A methionine on the face of a helix, buried against both a framework residue and a CDR3 residue of a nanobody, marked the middle of this binding site. The target was GH17692 from Drosophila grimshawi, and the site also took in a second helix, a strand and an acidic loop.

The target sequence: MADQYEVLESLALQESVETEILDKCRQSPNGATNMAELLADKRSHIAMPGIYLMAAMNLCSQGKVRVQQKGQHLTEDASTADNLIITLLN

The starting nanobody: QVQLVESGGGLVQAGGSLRLSCAASGYTSSIRYMGWFRQAPGKEREGVAAMDSGGSYPLYADSVKGRFTISRDKGKNTVYLQMDSLKPEDTATYYCAALVSVRGNDLEAQWGQGTQVTVSS

Backbone model:
């Protein structure tokens, strides 16, 4: 399993994750998904949460999604990415 | 408003090292996540490393894991990317990025202007 991820170039993996995020949003009745849902059925690779966070950041900068962090304070008590809500724009 | 300014890029031989810095200014208390991205000519921008505003969860793309280290200065709004064992494939413009809170629960991406890293063989 790790060898398959090592064979894929970083950019190809990021594009695949961006497509997955958009598809999950489109399948949802409210056009939204969240990081916890996106990661729930992944075989854990230590890099997968970071790849999803970076993909969400890129999609946000392109104007394709809105990203929200529910209940987040500026303190360290809610510092994980799992609270991120990603909503399809357009 | 948050402004991000990168520094530390340059020309380096393969196997060498560089340290990039990204200084944030403005309403920096709004920063939730910071990260580094890179874009080589003719390619899409790709994520390299990211961490939360508290510095607790450094994350890396597989292509740089073990060679690059993201860190931040506690109490300062500066994030670093230590790049070791550089390869020609690492040649790109490197951008600092942040997700910042803007209104309600909304986050918005902010980007620096980029710094060039060129790795010669």
């Amino acid at each position: 399993m790790a060898d398959q991820y090592e064979v894929l170039e970083s950019l190809a993996l990021q594009e695949s994750v961006e497509t997955e995020i958009l598809d999950k949003c489109r399948q949802s009745p409210n056009g939204a998904t969240n990081m916890a849902e996106l990661l729930a059925d992944k075989r854990s690779h230590i890099a997968m949460p970071g790849i999803y966070l970076m993909a969400a950041m890129n999609l946000c900068s392109q104007g394709k999604v809105r990203v929200q962090q529910k209940g987040q304070h500026l303190t360290e008590d809610a510092s994980t990415a799992d609270n991120l809500i990603i909503t399809l724009l357009n | 408003q948050v402004q991000l300014v990168e520094s530390g890029g340059g020309l380096v031989q393969a196997g060498g090292s560089l340290r990039l810095s990204c200084a944030a200014s403005g309403y920096t208390s709004s920063i939730r996540y910071m990260g580094w991205f890179r874009q080589a000519p003719g390619k899409e921008r790709e994520g390299v490393a990211a961490m939360d505003s508290g510095g607790s969860y450094p994350l890396y793309a597989d292509s740089v894991k073990g060679r690059f280290t993201i860190s931040r200065d506690k109490g300062k709004n500066t994030v670093y990317l230590q790049m070791d064992s550089l390869k020609p494939e690492d040649t790109a413009t490197y951008y600092c990025a942040a997700l910042v809170s803007v209104r309600g629960n909304d986050l918005e991406a902010q980007w620096g202007q980029g710094t060039q890293v060129t790795v010669s063989s």

All structures and all effects of sequence changes were inferred by computation, not measured. Numbering runs sequentially along each chain and follows no antibody scheme.

At the start, the binder's framework F37 and CDR3 L99 lay against that methionine, target M57. Binder N105 and L107 paired backbone to backbone with the target strand at Q69 and V67, while CDR1 and CDR2 reached the helix around target G50 and L53. Each candidate was made from the best design so far, called the template.

The Y33W/L99W candidate was built from the starting design and was predicted to be the weaker binder. In CDR1, W33 kept target L53 but left L84, trading a hydrogen bond to the target's T80 backbone for one to Q69. Binder W99 reached target L53 as well as M57, while binder A50 lost target M54. The larger rings may have made their new contacts at the expense of the overall fit.

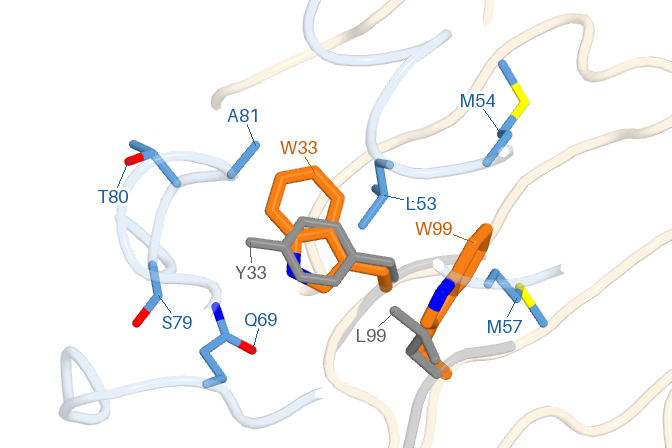
Y33W/L99W is shown near target L53, M57, Q69 and T80, with old side chains gray, new ones orange and target residues blue. Only one of the repeated predictions is pictured each time, with dashes for its possible hydrogen bonds; the description keeps to bonds found in a majority of the models.

D52R/L59F/N105D appeared to boost predicted binding, and this candidate became the template. In CDR2, D52 had made no steady contact, whereas R52 formed a salt bridge with target D82 and a hydrogen bond to the backbone of target D77. A positive side chain plausibly suited this acidic loop. Binder F59 spread over target A47, G50, I51 and M54, where leucine had met P49 and G50. Binder D105 kept the strand pairing and added contact with target K70. The changes arrived together, so the credit could not be divided.

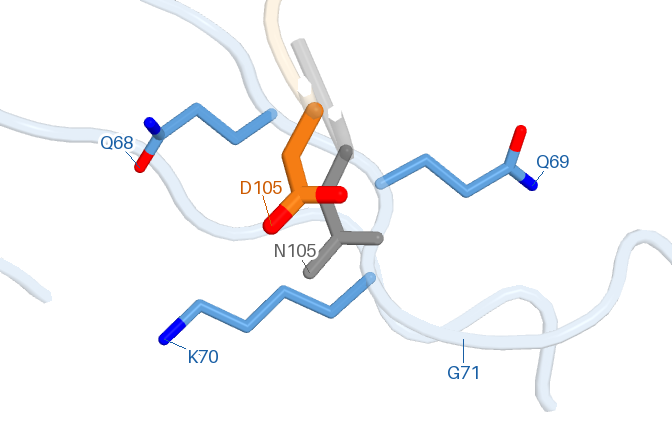
N105D is shown beside target Q68, Q69 and K70.

In mutant R32Y/D105E/L107V, predicted binding was greatly diminished. In the template, CDR1 R32 had only grazed target Q69, while binder D105 and L107 held the strand. The candidate could not be placed reliably, so its contacts were unknown. A shorter, branched valine may have fitted poorly against target V67 and Q69.

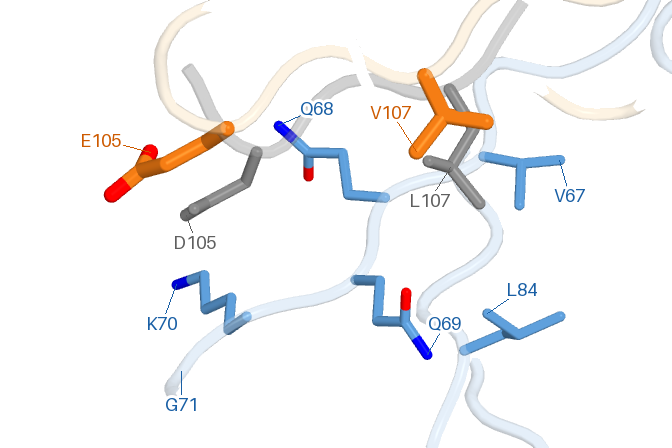
L107V and D105E are laid onto the template's pose near target V67, Q69 and K70.

With Y33R/F59L/D106L in place, the binder was predicted to fall far below the template. No dependable pose emerged. The changes removed the tyrosine that had lain on target L53 and L84 and hydrogen-bonded to D82, the ring over target I51 and M54, and the CDR3 carboxylate bonded to target Q68. Any of these losses could have mattered.

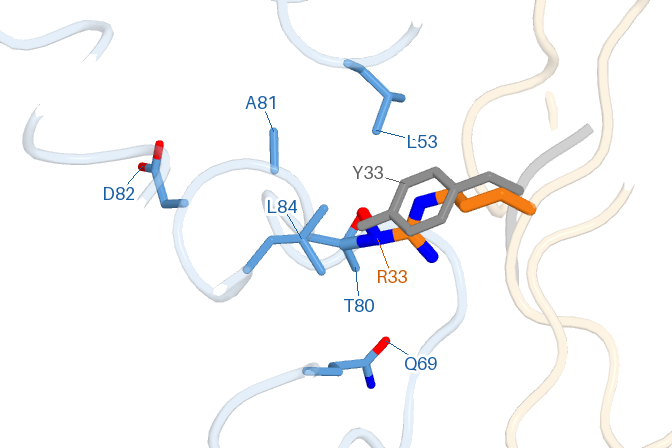
Y33R is shown among target L53, Q69, D82 and L84.

The F59I/D106M candidate came out weaker than the template in the prediction. Binder I59 touched only target G50, and binder M106 replaced the hydrogen bond to target Q68 with packing against R66 and Q68. The salt bridge from binder R52 to target D82 also disappeared. Both new side chains were hydrophobic, but that seemed a poor substitute for a broad ring and a polar partner.

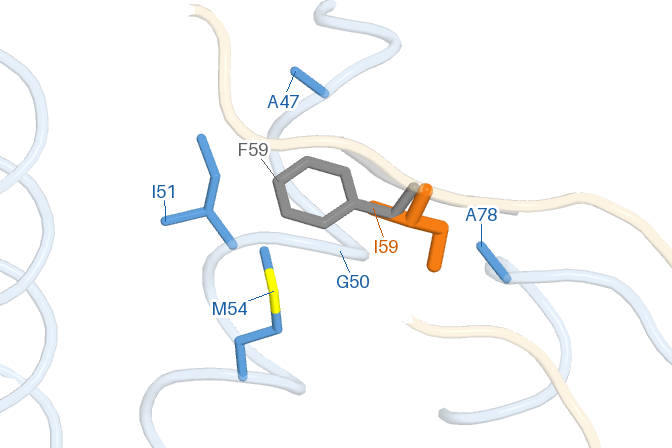
F59I is shown near target G50, I51 and M54.

Y33L/Y57D/D105E appeared to compromise modelled binding, and the pose shifted. Binder L33 met target L53 and M57 but gave up D82 and L84. In CDR2, Y57 had rested on target A78 and S79, whereas D57 found no steady partner, perhaps because the loop was itself acidic. Binder E105 retained only its backbone bond to target Q69, and binder R52 lost its salt bridge.

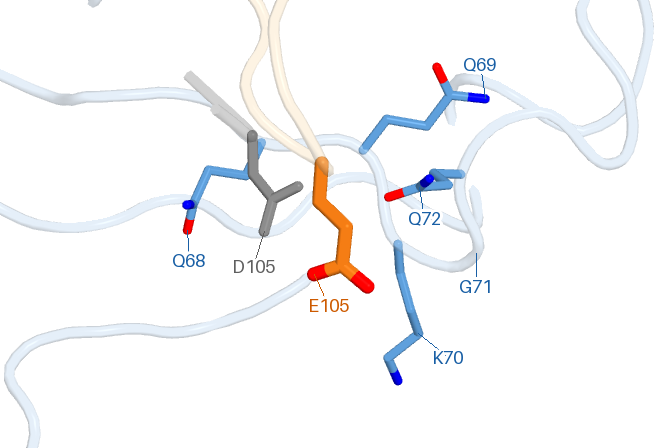
D105E is shown beside target Q68, Q69 and K70.

In mutant Y33F/F59Y/D105S, predicted binding was roughly preserved, and the template stayed as it was. Binder F33 lost the hydrogen bond to target D82 but still covered L53 and L84. Binder Y59 settled on target P49, G50 and L53, and binder S105 kept the strand pairing while adding a hydrogen bond to target Q68. The binder's R52 salt bridge was lost here too, so it was apparently not indispensable. Keeping both aromatic rings may have made these changes tolerable.

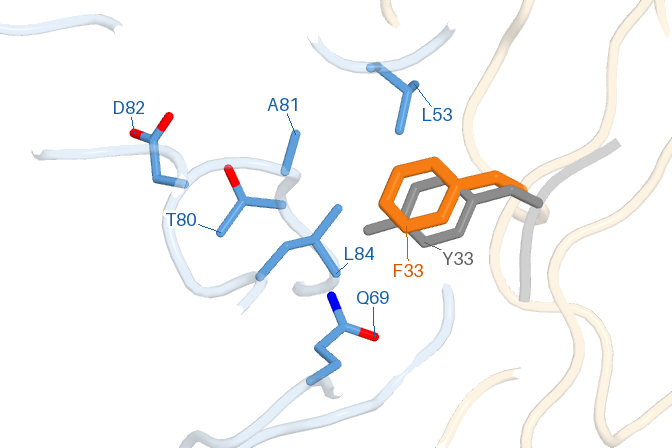
Y33F is shown among target L53, T80, D82 and L84.

Carrying R32G/Y57G/L99A, the binder badly underperformed the template in the computation, and its placement became uncertain. The changes cut away side chains that had met target Q69, the loop at A78 and S79, and M57. Glycines can also loosen CDR loops, so lost packing and added flexibility were both possible causes.

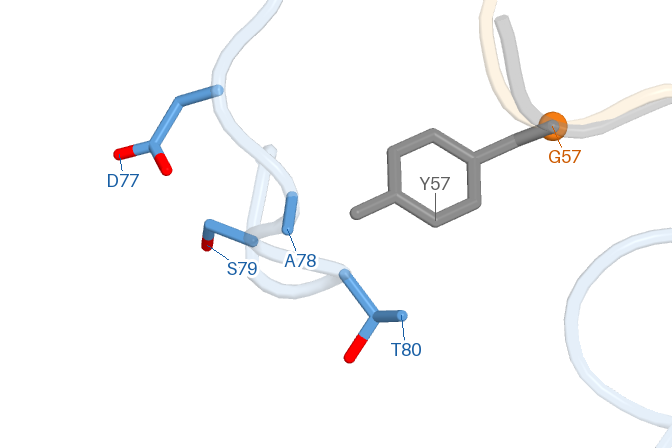
Y57G is laid onto the template's pose beside target D77, A78, S79 and T80.

Built from the same template, the Y33F/L99W candidate was predicted to be a far weaker binder. Binder F33 held only target L53, and binder W99 lay on target M57 and C60. Elsewhere in the binder, R52 lost its salt bridge and F59 slipped from target I51. Since F33 had been tolerated in other company and both candidates with W99 had declined, excess bulk at position 99 was a reasonable suspect, though it was never tested alone.

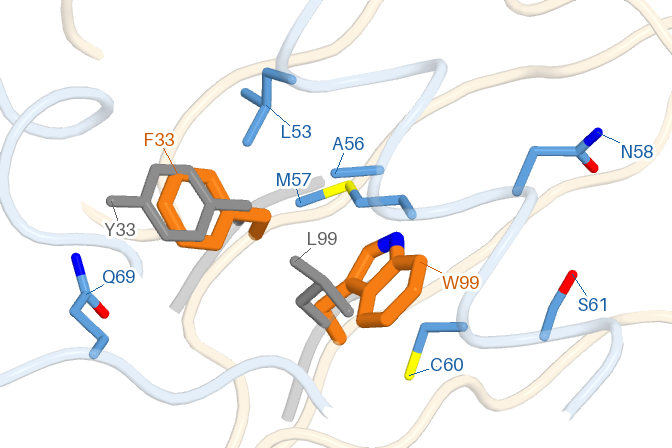
Y33F/L99W is shown near target L53, M57 and C60.

M34V/Y57H appeared to strengthen predicted binding and was carried forward in the template. Neither methionine nor valine at CDR1 position 34 made steady target contact, and binder H57 gave up the tyrosine's hold on target A78 and S79. Binder Y33 gained a hydrogen bond to target Q69, while binder R45 lost a backbone bond to target Q14. These contacts did not readily explain the gain.

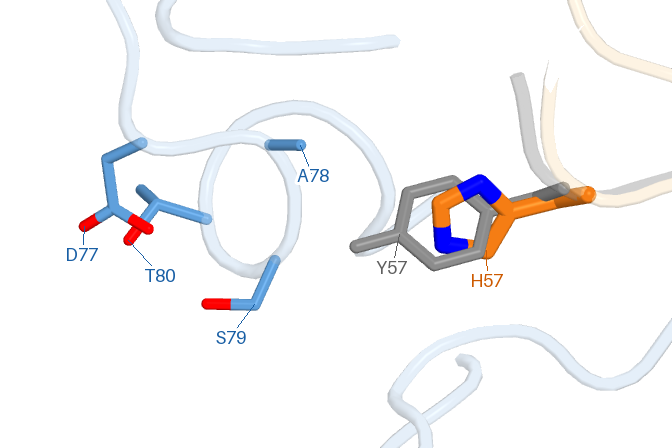
Y57H is shown beside target D77, A78, S79 and T80.

For mutant Y33K/F59R/L99F, computed binding was sharply diminished, with no trustworthy pose. Flexible, charged side chains replaced the rings that had covered target L53 and L84 on one side and G50, I51 and M54 on the other. Such nonpolar surfaces would probably repay little of the cost of burying a charge. Binder F99 also added bulk where leucine had met target M57.

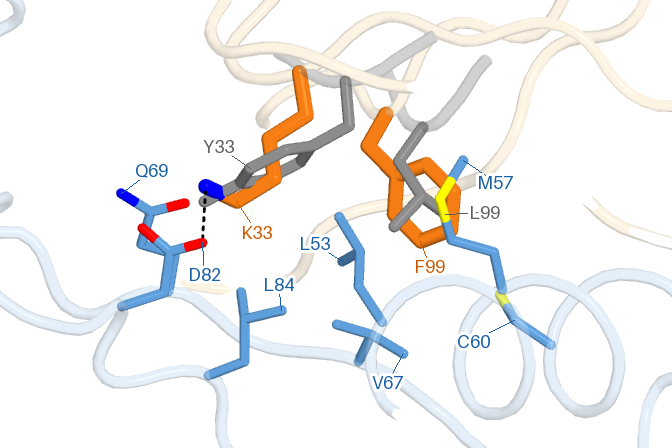
Y33K and L99F are shown among target L53, M57, D82 and L84.

With R52D/F59L/D105S in place, the binder was predicted to underperform the template. Binder D52 lost the salt bridge to target D82 and merely brushed the acidic loop, and binder L59 kept target G50 without I51 or M54. Binder S105 gained a hydrogen bond to target Q68 but lost the salt bridge that aspartate made with target K70 in this template. Serine had been tolerated there before, which pointed tentatively to the CDR2 reversions.

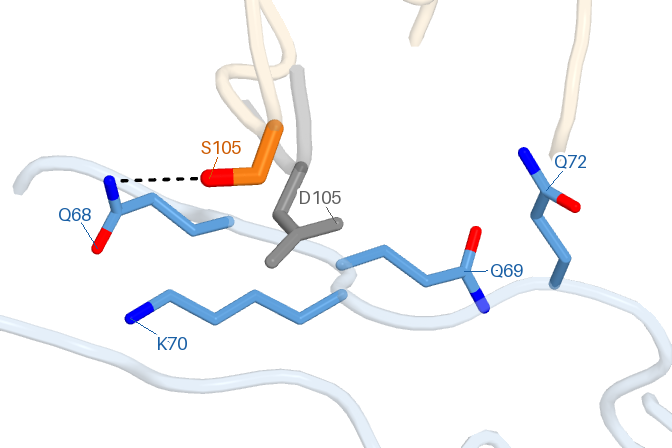
D105S is shown beside target Q68, Q69 and K70.

The R32F/L107N candidate was modelled as much the weaker binder and had no reliable placement. Binder R32 had been marginal to the interface, whereas L107 had lain against target V67 and Q69. Asparagine could in principle make the same backbone bond, so the decline suggested that the leucine side chain mattered too, although R32F could have contributed.

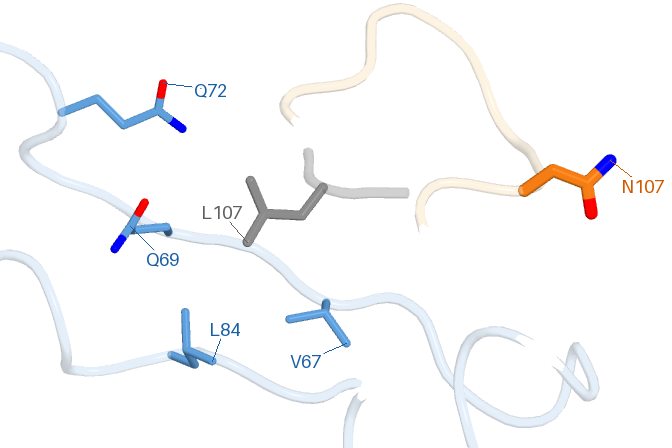
L107N is laid onto the template's pose near target V67, Q69 and L84.

A97K/S101Q appeared to boost computed binding, and both CDR3 changes entered the template. Binder A97 had scarcely reached target M57, but K97 lay along target M57 and S61 and hydrogen-bonded to N58 and S61. Lysine's long hydrocarbon stem and polar tip seemed well matched to this mixed surface. Binder Q101 made no steady contact, where serine had grazed target Q72. Binder F59 also gained target M48, and binder L99 gained target C60.

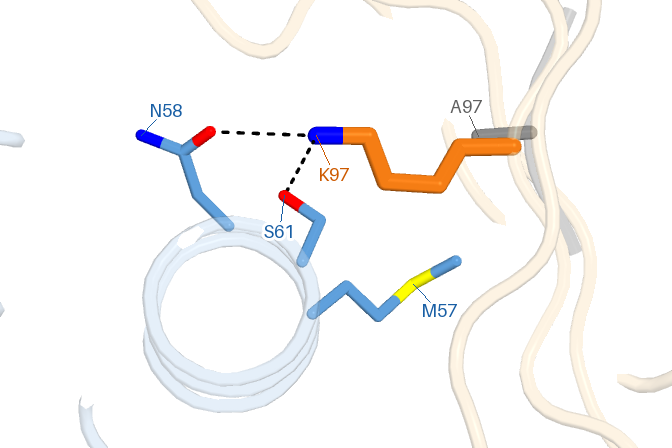
A97K is shown against target M57, N58 and S61.

In mutant K97A/D105T, expected binding was diminished. Binder A97 lost the hydrogen bonds to target N58 and S61, and the recent gains at binder F59 and L99 vanished too. Binder T105 kept the strand contacts and added a hydrogen bond to target Q68. With binder Q101 still present, this supported a role for the lysine without fully isolating it.

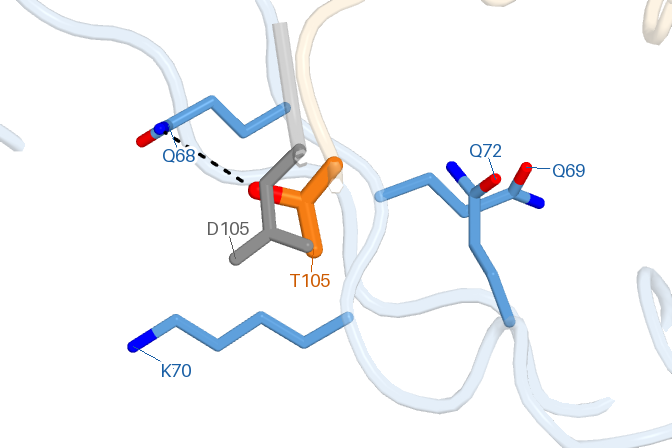
D105T is shown beside target Q68, Q69 and K70.

With F59I/L107E in place, the binder trailed the template by a wide predicted margin and took a different pose. Binder E107 left the target strand for M48, P49 and G50, while binder I59 moved along the target helix to M54, M57 and N58. A carboxylate was probably a poor replacement for leucine beside target V67, and the ring at binder position 59 was missing as well.

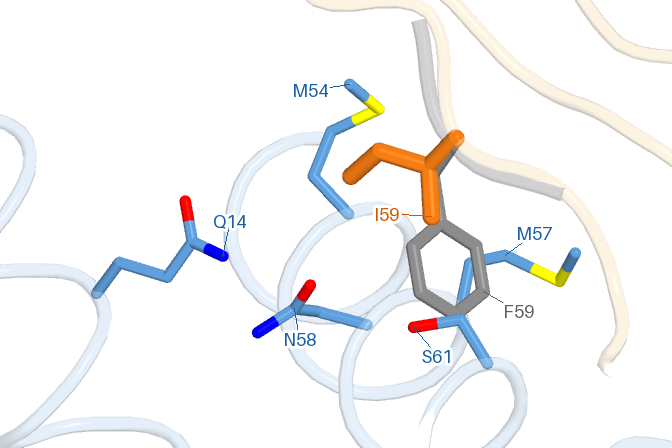
F59I is shown near target M54, M57 and N58, with the old binder laid onto the new pose.

The Y33M/L107H candidate was predicted to bind far more weakly than the template, and no convincing pose was found. Methionine lacked the ring and hydroxyl with which binder Y33 had covered target L53 and L84 and bonded to Q69 and D82. Histidine put a polar ring where leucine had met target V67. Either change could have unsettled the interface.

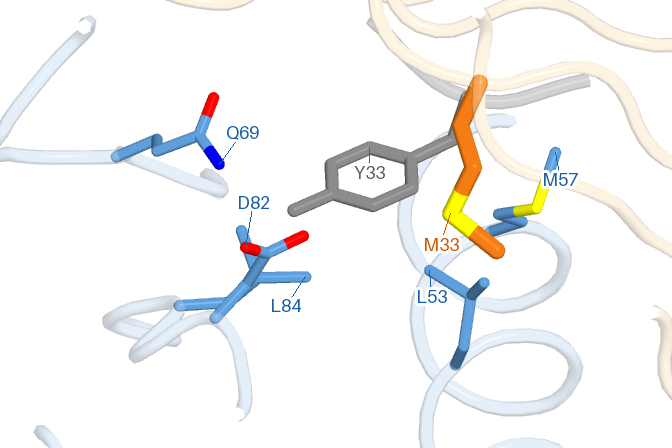
Y33M is laid onto the template's pose among target L53, Q69, D82 and L84.

The best design was therefore the template formed by A97K/S101Q, carrying M34V/D52R/Y57H/L59F/A97K/S101Q/N105D in all. Its interface was modelled with confidence, and its predicted binding was far better than that of the starting nanobody.

Its sequence: QVQLVESGGGLVQAGGSLRLSCAASGYTSSIRYVGWFRQAPGKEREGVAAMRSGGSHPFYADSVKGRFTISRDKGKNTVYLQMDSLKPEDTATYYCKALVQVRGDDLEAQWGQGTQVTVSS

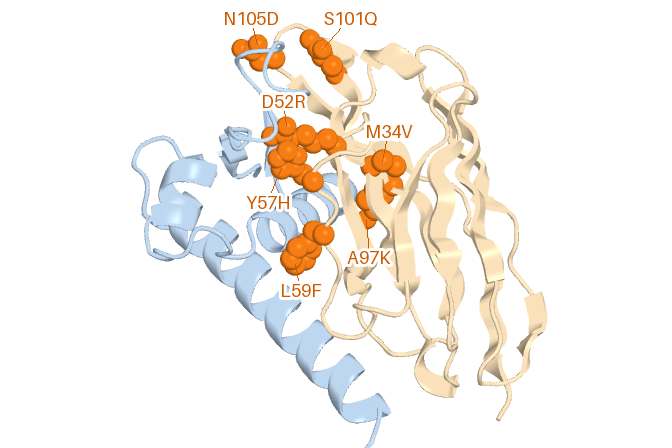
The whole final complex is shown with the target pale blue, the binder pale orange and the side chains that differ from the start as orange spheres.

The predictions favored a binder that covered the target's central helix while pairing with its strand. On the helix side, this meant aromatic rings at binder positions 33 and 59, with tyrosine over target L53 and L84 and phenylalanine over target I51 and M54. It also meant a moderately sized leucine at position 99 against target M57 and a lysine at 97 reaching target N58 and S61, supported by the unchanged framework residues F37 and W111. Along the strand, the favored binder kept L107 against target V67 and D106 bonded to target Q68, while position 105 paired through its backbone and seemed more permissive. Arginine at binder position 52 complemented the target's acidic loop.

The predictions disfavored candidates with charged or aliphatic replacements for the rings at binder positions 33 and 59, an aromatic or alanine at 99, a hydrophobic residue at 106, or any tested replacement for L107. Because every candidate combined changes, each of these preferences remained an inference.